User: The target is a bacterial DUF7718 domain-containing protein.

Target sequence: MEYKSYVHMLTPTDRKRYQHLREGKKISGFVVQYETKIGDKWYPVVRYDTAHGVAHKDVLNHRGLREKVMLGEMDYKEALNLADVDIRENWTSYRAQFLRRMGKSTTPP

Starting binder: SKEEAELAVKVAKAKTPRALLRLLRRLVRLANGGQNTPTIRRLAKRAMFKIFDATANMPDVEPVTIDANTEEEDDEEDDQ

Structure prediction before any mutation:
């Protein structure tokens, strides 16, 4: 079994964090998470993981509340590729949504 | 279970990059070990996900690469 974890910086304040588990050539588990830094703290914004035995996508707010997005049946290699492409292409939109939701929570009527 | 509680305590106690790397090496061996029960292997994988969450705001943890096929080399305790 091989474990890898690494960070890919998108900007000084935006990154993808990866964790991969491999059993031979087969992906047996992963996390791919887009994070943004606000102040001195990194916040998860979008997360794909296999923690419950199937691939899941979560969209999070600044309090950690998760909106689950169904992926359907998908092998882990395909799910990992989808996760990487989705975050690479869409992280700015996810960040804008995250920040908008954070602003609503900090400006009550 | 006793094994699950022990792993959770070890994750909570690993507060430095070096301690986390040592713990990760042990978890990879546990998850790879054919002599271990499926329950122990599953718990080891779950602990790795918890470490991922715990390291989000800890500097200088990544990159990490661990291969269970080098277990003799991974048995060294490196606190230094």
């Amino acid at each position: 079994m091989e474990y890898k974890s690494y960070v890919h910086m998108l900007t000084p304040t935006d990154r993808k964090r990866y964790q991969h588990l491999r059993e031979g050539k087969k992906i047996s588990g992963f996390v791919v998470q887009y994070e943004t830094k606000i102040g001195d703290k990194w916040y998860p914004v979008v997360r794909y993981d296999t923690a419950h035995g199937v691939a899941h996508k979560d969209v999070l707010n600044h309090r950690g509340l998760r909106e689950k997005v169904m992926l359907g049946e998908m092998d882990y290699k395909e799910a990992l590729n989808l996760a990487d492409v989705d975050i690479r292409e869409n992280w700015t939109s996810y960040r804008a949504q995250f920040l908008r939701r954070m602003g609503k929570s900090t400006t009550p009527p | 279970s006793k094994e699950e509680a022990e792993l959770a305590v070890k994750v909570a106690k690993a507060k430095t990059p070096r301690a986390l790397l040592r713990l990760l090496r042990r978890l990879v061996r546990l998850a790879n070990g054919g002599q271990n029960t499926p329950t122990i292997r599953r718990l080891a994988k779950r602990a790795m996900f918890k470490i991922f969450d715990a390291t989000a705001n800890m500097p200088d943890v990544e990159p990490v690469t661990i291969d269970a096929n080098t277990e003799e080399e991974d048995d060294e305790e490196d606190d230094q």

Advisor: Every structure and binding outcome here comes from prediction, not measurement.

User: The first round makes L24W and P63K. Binder L24 rests against target Y3, while P63 grazes target S5 and Y6. What happens?

Advisor: The variant comes out behind in the prediction. W24 reaches target Y3 and L21, and K63 has no lasting contact. The binder shifts, breaking the backbone pairing of its V64 with target S5, which may explain the loss.

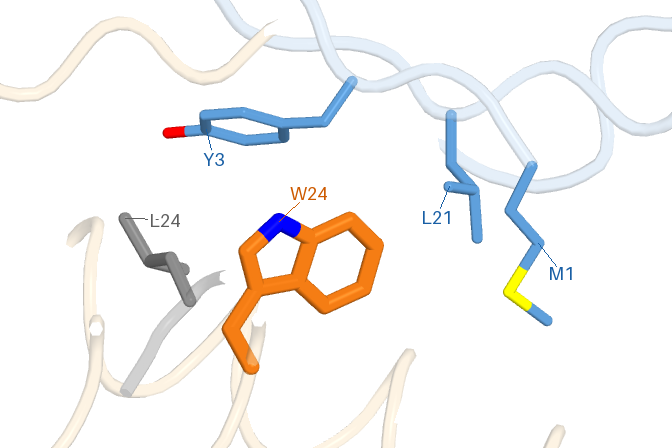
L24W near target M1, Y3 and L21, with the old side chain gray, the new one orange and target residues blue. Throughout, dashed lines are the polar contacts of just the one model drawn; the text follows the consensus of the predictions, so the two can differ.

User: What about L24Y, T55D and A56D? L24 touches target Y3, T55 hydrogen-bonds to target R17, and A56's backbone bonds to target R15.

Advisor: These are expected to hurt badly. No reliable pose emerges, so contacts cannot explain why.

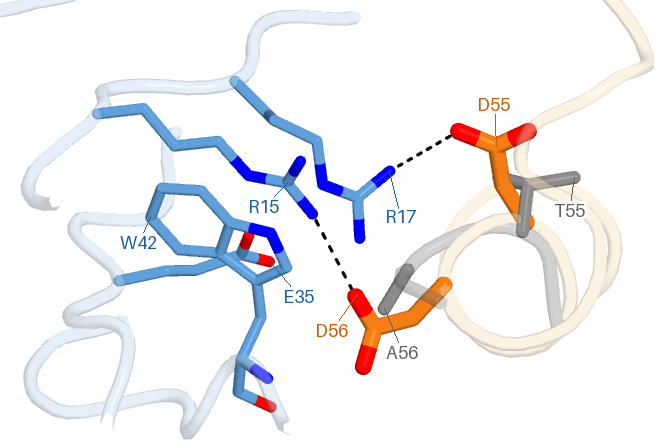
A56D and T55D with target R15, R17, E35 and W42.

User: And T39A with P63E? T39 has no stable contact, and P63 skims target S5 and Y6.

Advisor: Predicted binding hardly changes, so the starting design remains the parent. A39 stays unengaged, and E63 leans on target Y6. Gains at binder E62 may offset losses at binder N57 and T65.

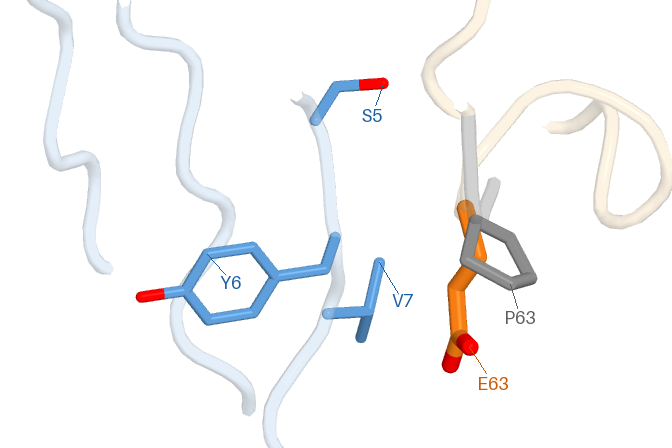
P63E beside target S5, Y6 and V7.

User: Next come A31K, F52W and I66A. A31 touches target M1. F52 lies against target R17, Y18, Q19, V31 and Q33, with a backbone bond to R17. I66 pairs backbones with target Y3.

Advisor: This is a far poorer predicted binder. K31 adds target E23, but the pose moves and both W52 and A66 lose their backbone bonds. Tryptophan may be too bulky, though no mutation is isolated.

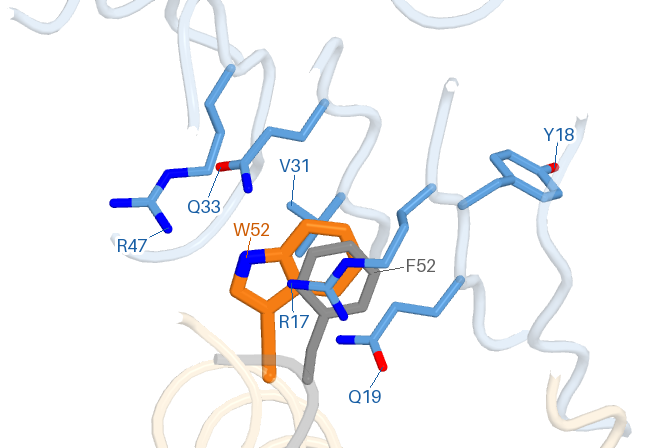
F52W among target R17, Q19, V31 and Q33.

User: How do V28F, F52E and A56W fare? V28 contacts target Y3, F52 covers the patch around target Q19, and A56 bonds to target R15.

Advisor: They fall far behind in the prediction. F28 and W56 gain contacts, and E52 forms a salt bridge with target R17 but gives up Y18, V31 and Q33. Charge pairing may not replace a ring lying across these strands.

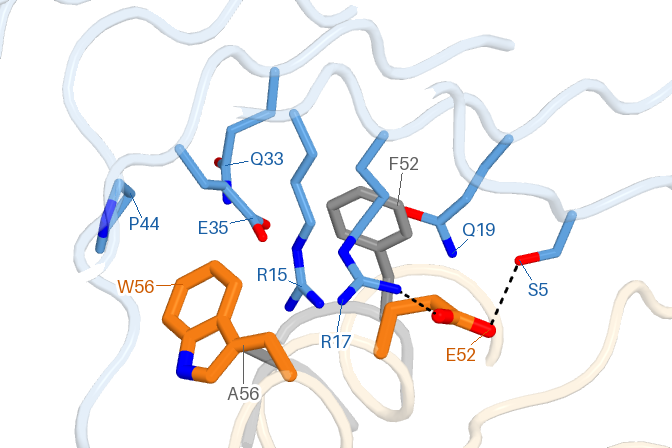
F52E and A56W with target R15, R17, Q19, Q33 and P44.

User: What of L24E, A31R and E62A? L24 meets target Y3 and A31 target M1. E62 lies along target S5 to V7 and salt-bridges R17.

Advisor: Predicted binding is much poorer. The binder cannot be placed with confidence, leaving the cause open.

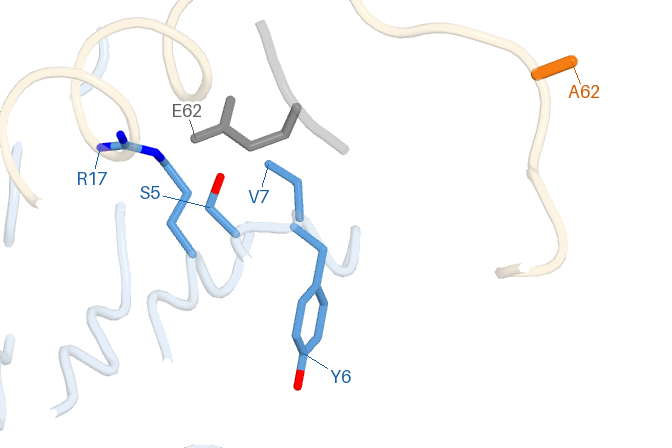
E62A laid onto the parent's pose, with target S5, Y6, V7 and R17.

User: Consider L24N, E62S and D67E. L24 and E62 have those same contacts, and D67 sits near the like charge of target E2.

Advisor: The prediction puts this well behind. In a shifted pose, N24 hydrogen-bonds to target Y3, E67 brushes target S5 to V7, and S62 disengages. Lost contacts with target M1 may contribute.

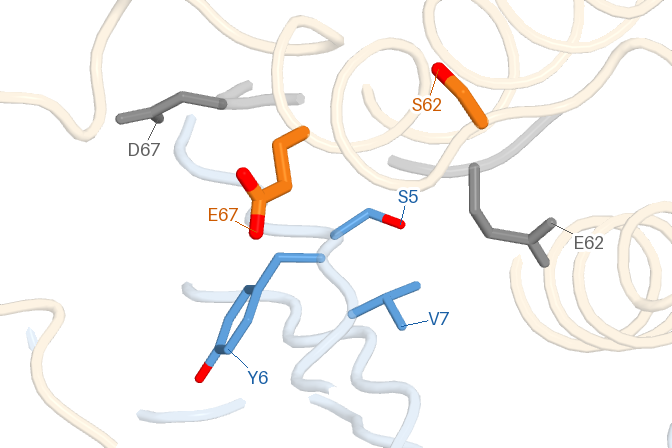
E62S and D67E near target S5, Y6 and V7, with the old binder laid onto the new pose.

User: And F52Q with P63L? F52 spans the patch from target R17 to Q33, while P63 grazes target S5 and Y6.

Advisor: The pair is expected to hurt greatly. L63 meets target Y6, but Q52 retains only target R17 and Q19. A flexible amide probably covers this patch less well than a ring.

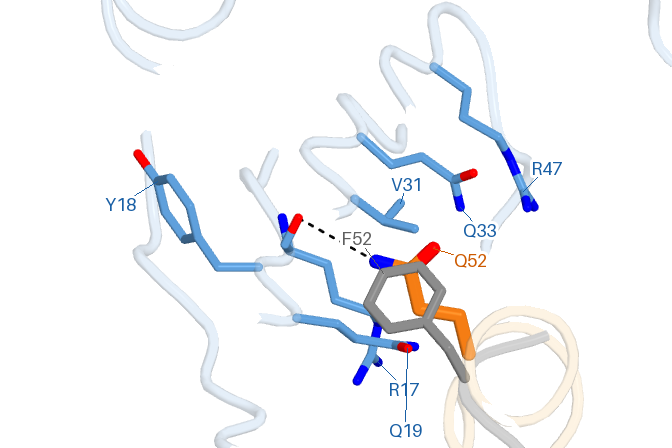
F52Q with target R17, Q19, V31 and Q33.

User: Now K2A, K45T and F52H. K2 has no steady partner, K45 touches target L21 and salt-bridges E23, and F52 occupies that same patch.

Advisor: This comes out far ahead in the prediction and becomes the parent. A2 is unengaged, and T45 only brushes target L21. H52 keeps the backbone bond, rests on target R17, V31 and Q33, and adds hydrogen bonds to R17, Q19 and Q33. A compact polar ring plausibly suits this largely polar patch, although the mutations are not tested separately. Elsewhere, binder N36 bonds to target E23, and binder R41 and A44 reach target M1.

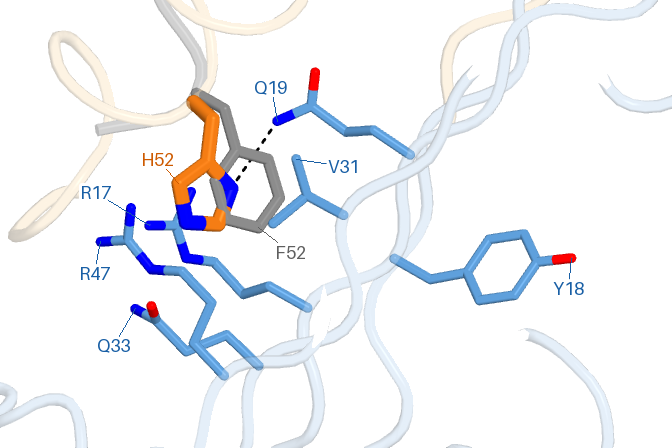
F52H among target R17, Q19, V31 and Q33.

User: On that parent, what do F49Y, A56L and M58E do? F49 contacts target V31, T50 and A51. The backbones of A56 and M58 bond to target R15.

Advisor: The prediction is about level, so the parent stays. Y49 hydrogen-bonds to target T50 and A51, and L56 adds target E35, W42 and P44. E58 lets go and binder H52 loses a bond to target R17, perhaps cancelling those gains.

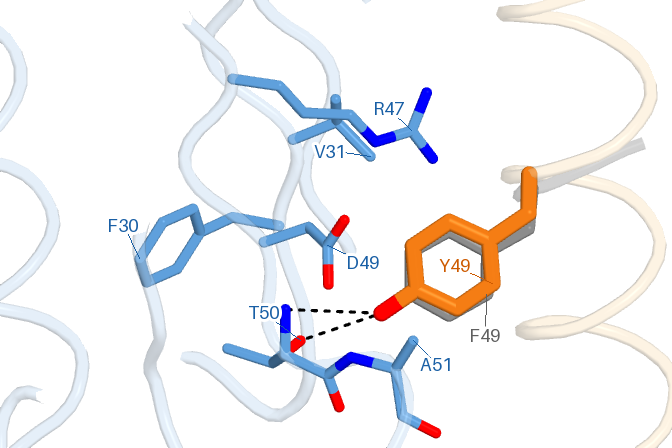
F49Y near target V31, T50 and A51.

User: How about I51F, A56K and E62N? I51 skims target Y3 and Q19, A56 bonds to target R15, and E62 now only grazes target S5.

Advisor: That gives a much poorer predicted binder. All three new residues make only glancing contact. Binder H52 loses its backbone bond to target R17, and binder D53 its salt bridge with target R47. Lysine may be unwelcome near the target's arginines.

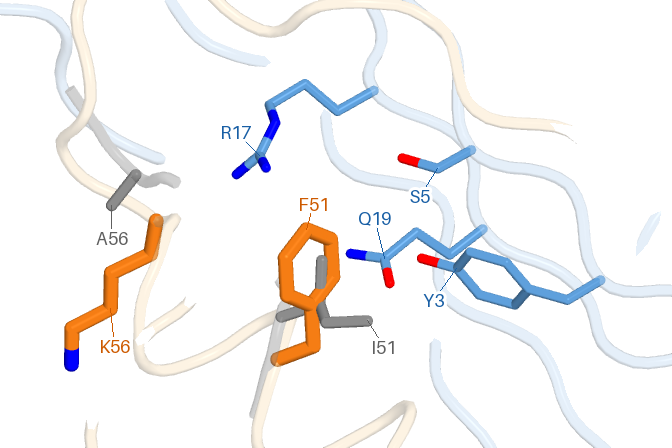
A56K and I51F with target Y3, S5, R17 and Q19.

User: Take A31L, M58A and E62Y. A31 touches target M1, M58 bonds to target R15, and E62 brushes target S5.

Advisor: Together they land far behind in the prediction. L31 and Y62 keep similar contacts, while A58 detaches. Binder N57 and V61 also lose target W42 and V7, respectively, suggesting a loosened loop.

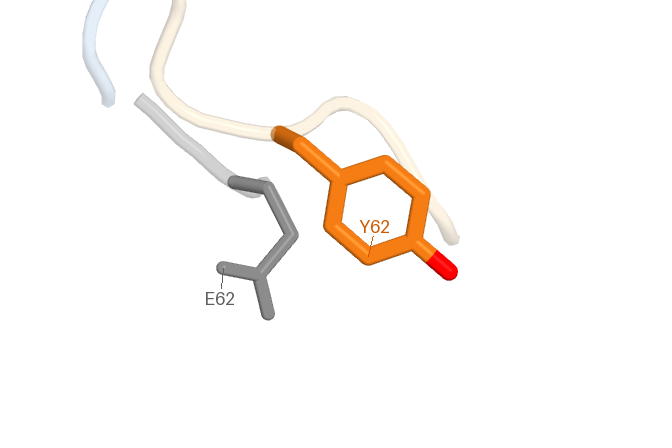
E62Y, with no target residue close enough to draw.

User: What about M48N and F49P? M48 nestles against target Y3, Q19, H20, L21, G29 and F30, and F49 against target V31, T50 and A51.

Advisor: They are expected to hurt severely. N48 keeps only target Y3 and Q19, and P49 only target A51. Asparagine probably lacks methionine's hydrophobic reach, and proline may strain the third helix.

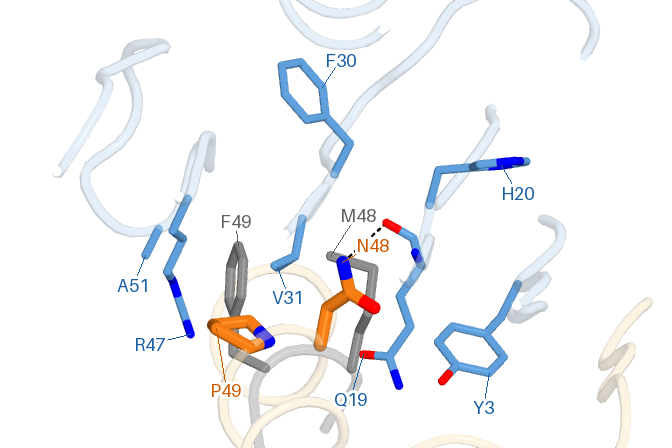
M48N and F49P with target Y3, Q19, V31 and A51.

User: And A44S with T45Q? A44 sits against target M1, and T45 just reaches target L21.

Advisor: Predicted binding is essentially unchanged, and neither is kept. S44 still meets target M1, while Q45 rests on target L21 and bonds to the backbone of S28. Binder N32 and R41 stop packing against target M1, possibly offsetting that.

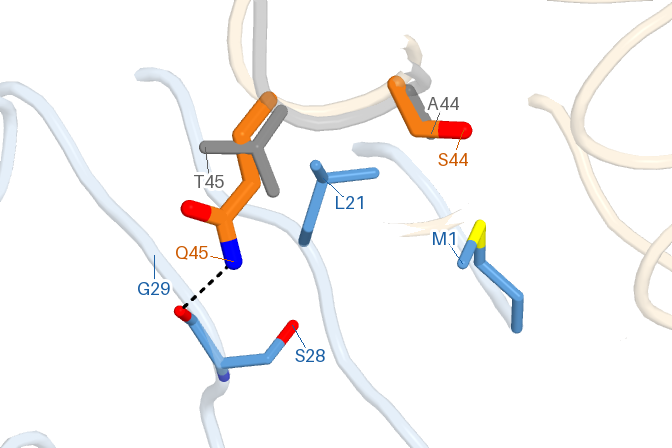
T45Q and A44S near target M1, L21, S28 and G29.

User: What follows from T45L and F49D? T45 grazes target L21, and F49 covers target V31, T50 and A51.

Advisor: The prediction is roughly a tie, leaving the parent in place. L45 settles against target L21, S28 and G29, while D49 merely skims target V31. Packing gained at one position may balance packing lost at the other.

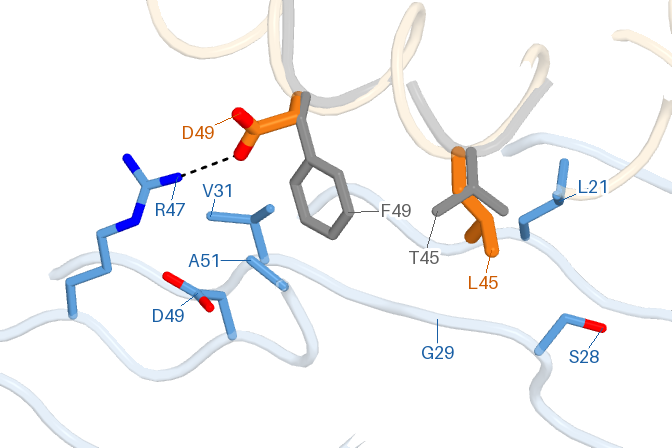
F49D and T45L with target L21, S28, G29 and V31.

User: Next are R41F, P59L and V61I. R41 contacts target M1 and E23, P59 brushes target R15, and V61 touches target V7.

Advisor: This is a poorer predicted binder. F41 keeps the same partners, L59 grazes target R15, K37 and W42, and I61 adds target R17. The contacts do not clearly explain the drop.

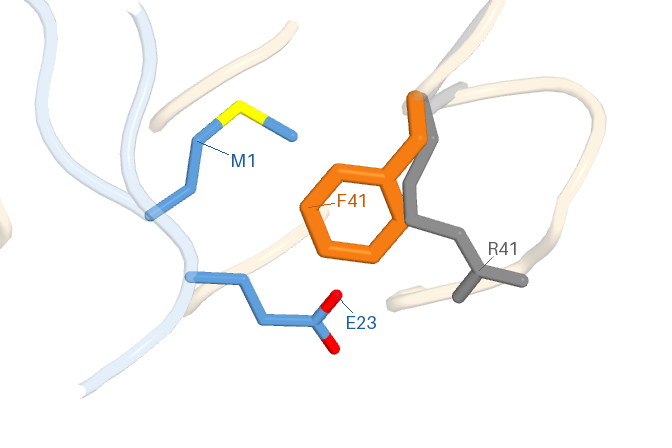
R41F beside target M1 and E23.

User: How about T45Q with P59E? T45 lightly touches target L21, and P59 target R15.

Advisor: The pair comes out ahead in the prediction and is kept. Q45 lies against target L21 and hydrogen-bonds to both the backbone and side chain of S28. E59 salt-bridges target K37 and bonds to W42. Since T45Q was level alongside A44S, the new charge pair may matter, but P59E is never tested alone.

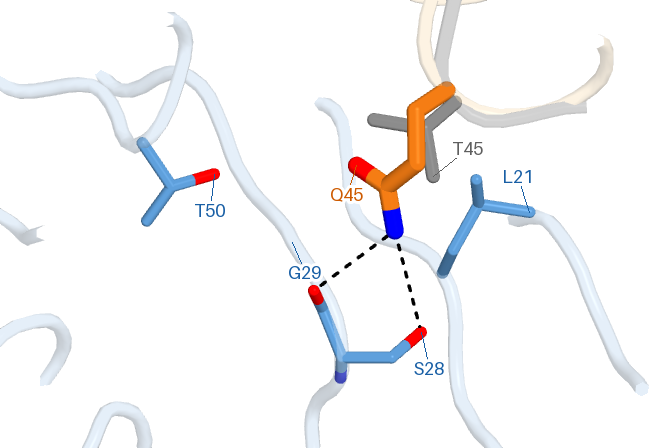
T45Q with target L21, S28, G29 and T50.

User: Which design is best overall?

Advisor: The one carrying K2A, K45Q, F52H and P59E relative to the start. It is a far better predicted binder, with a confidently modelled interface.

Final binder: SAEEAELAVKVAKAKTPRALLRLLRRLVRLANGGQNTPTIRRLAQRAMFKIHDATANMEDVEPVTIDANTEEEDDEEDDQ

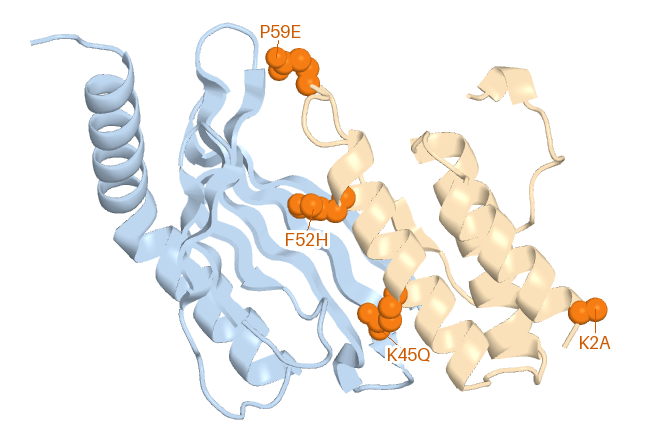
The whole final complex, with the target pale blue, the binder pale orange and side chains that differ from the start as orange spheres.

User: What does this target want from a binder?

Advisor: The predictions favor a helix laid across the target's strands, with a long hydrophobic residue at binder position 48, histidine at 52 bonding to target R17, Q19 and Q33, and an acid at 53 facing target R47. They also favor glutamine at 45 for target S28, together with glutamate at 59 for target K37 and W42. Binder position 49 appears more tolerant.

Around that core, they favor preserving the loop's backbone bonds to target R15, the pairing of binder V64 and I66 with target S5 and Y3, and binder L24 and A31 against target Y3 and M1.

They disfavor replacing binder L24 or A31, tryptophan, glutamate or glutamine at 52, charge at 56, and M48N with F49P. Each of these comes from combined mutations, so individual blame remains uncertain.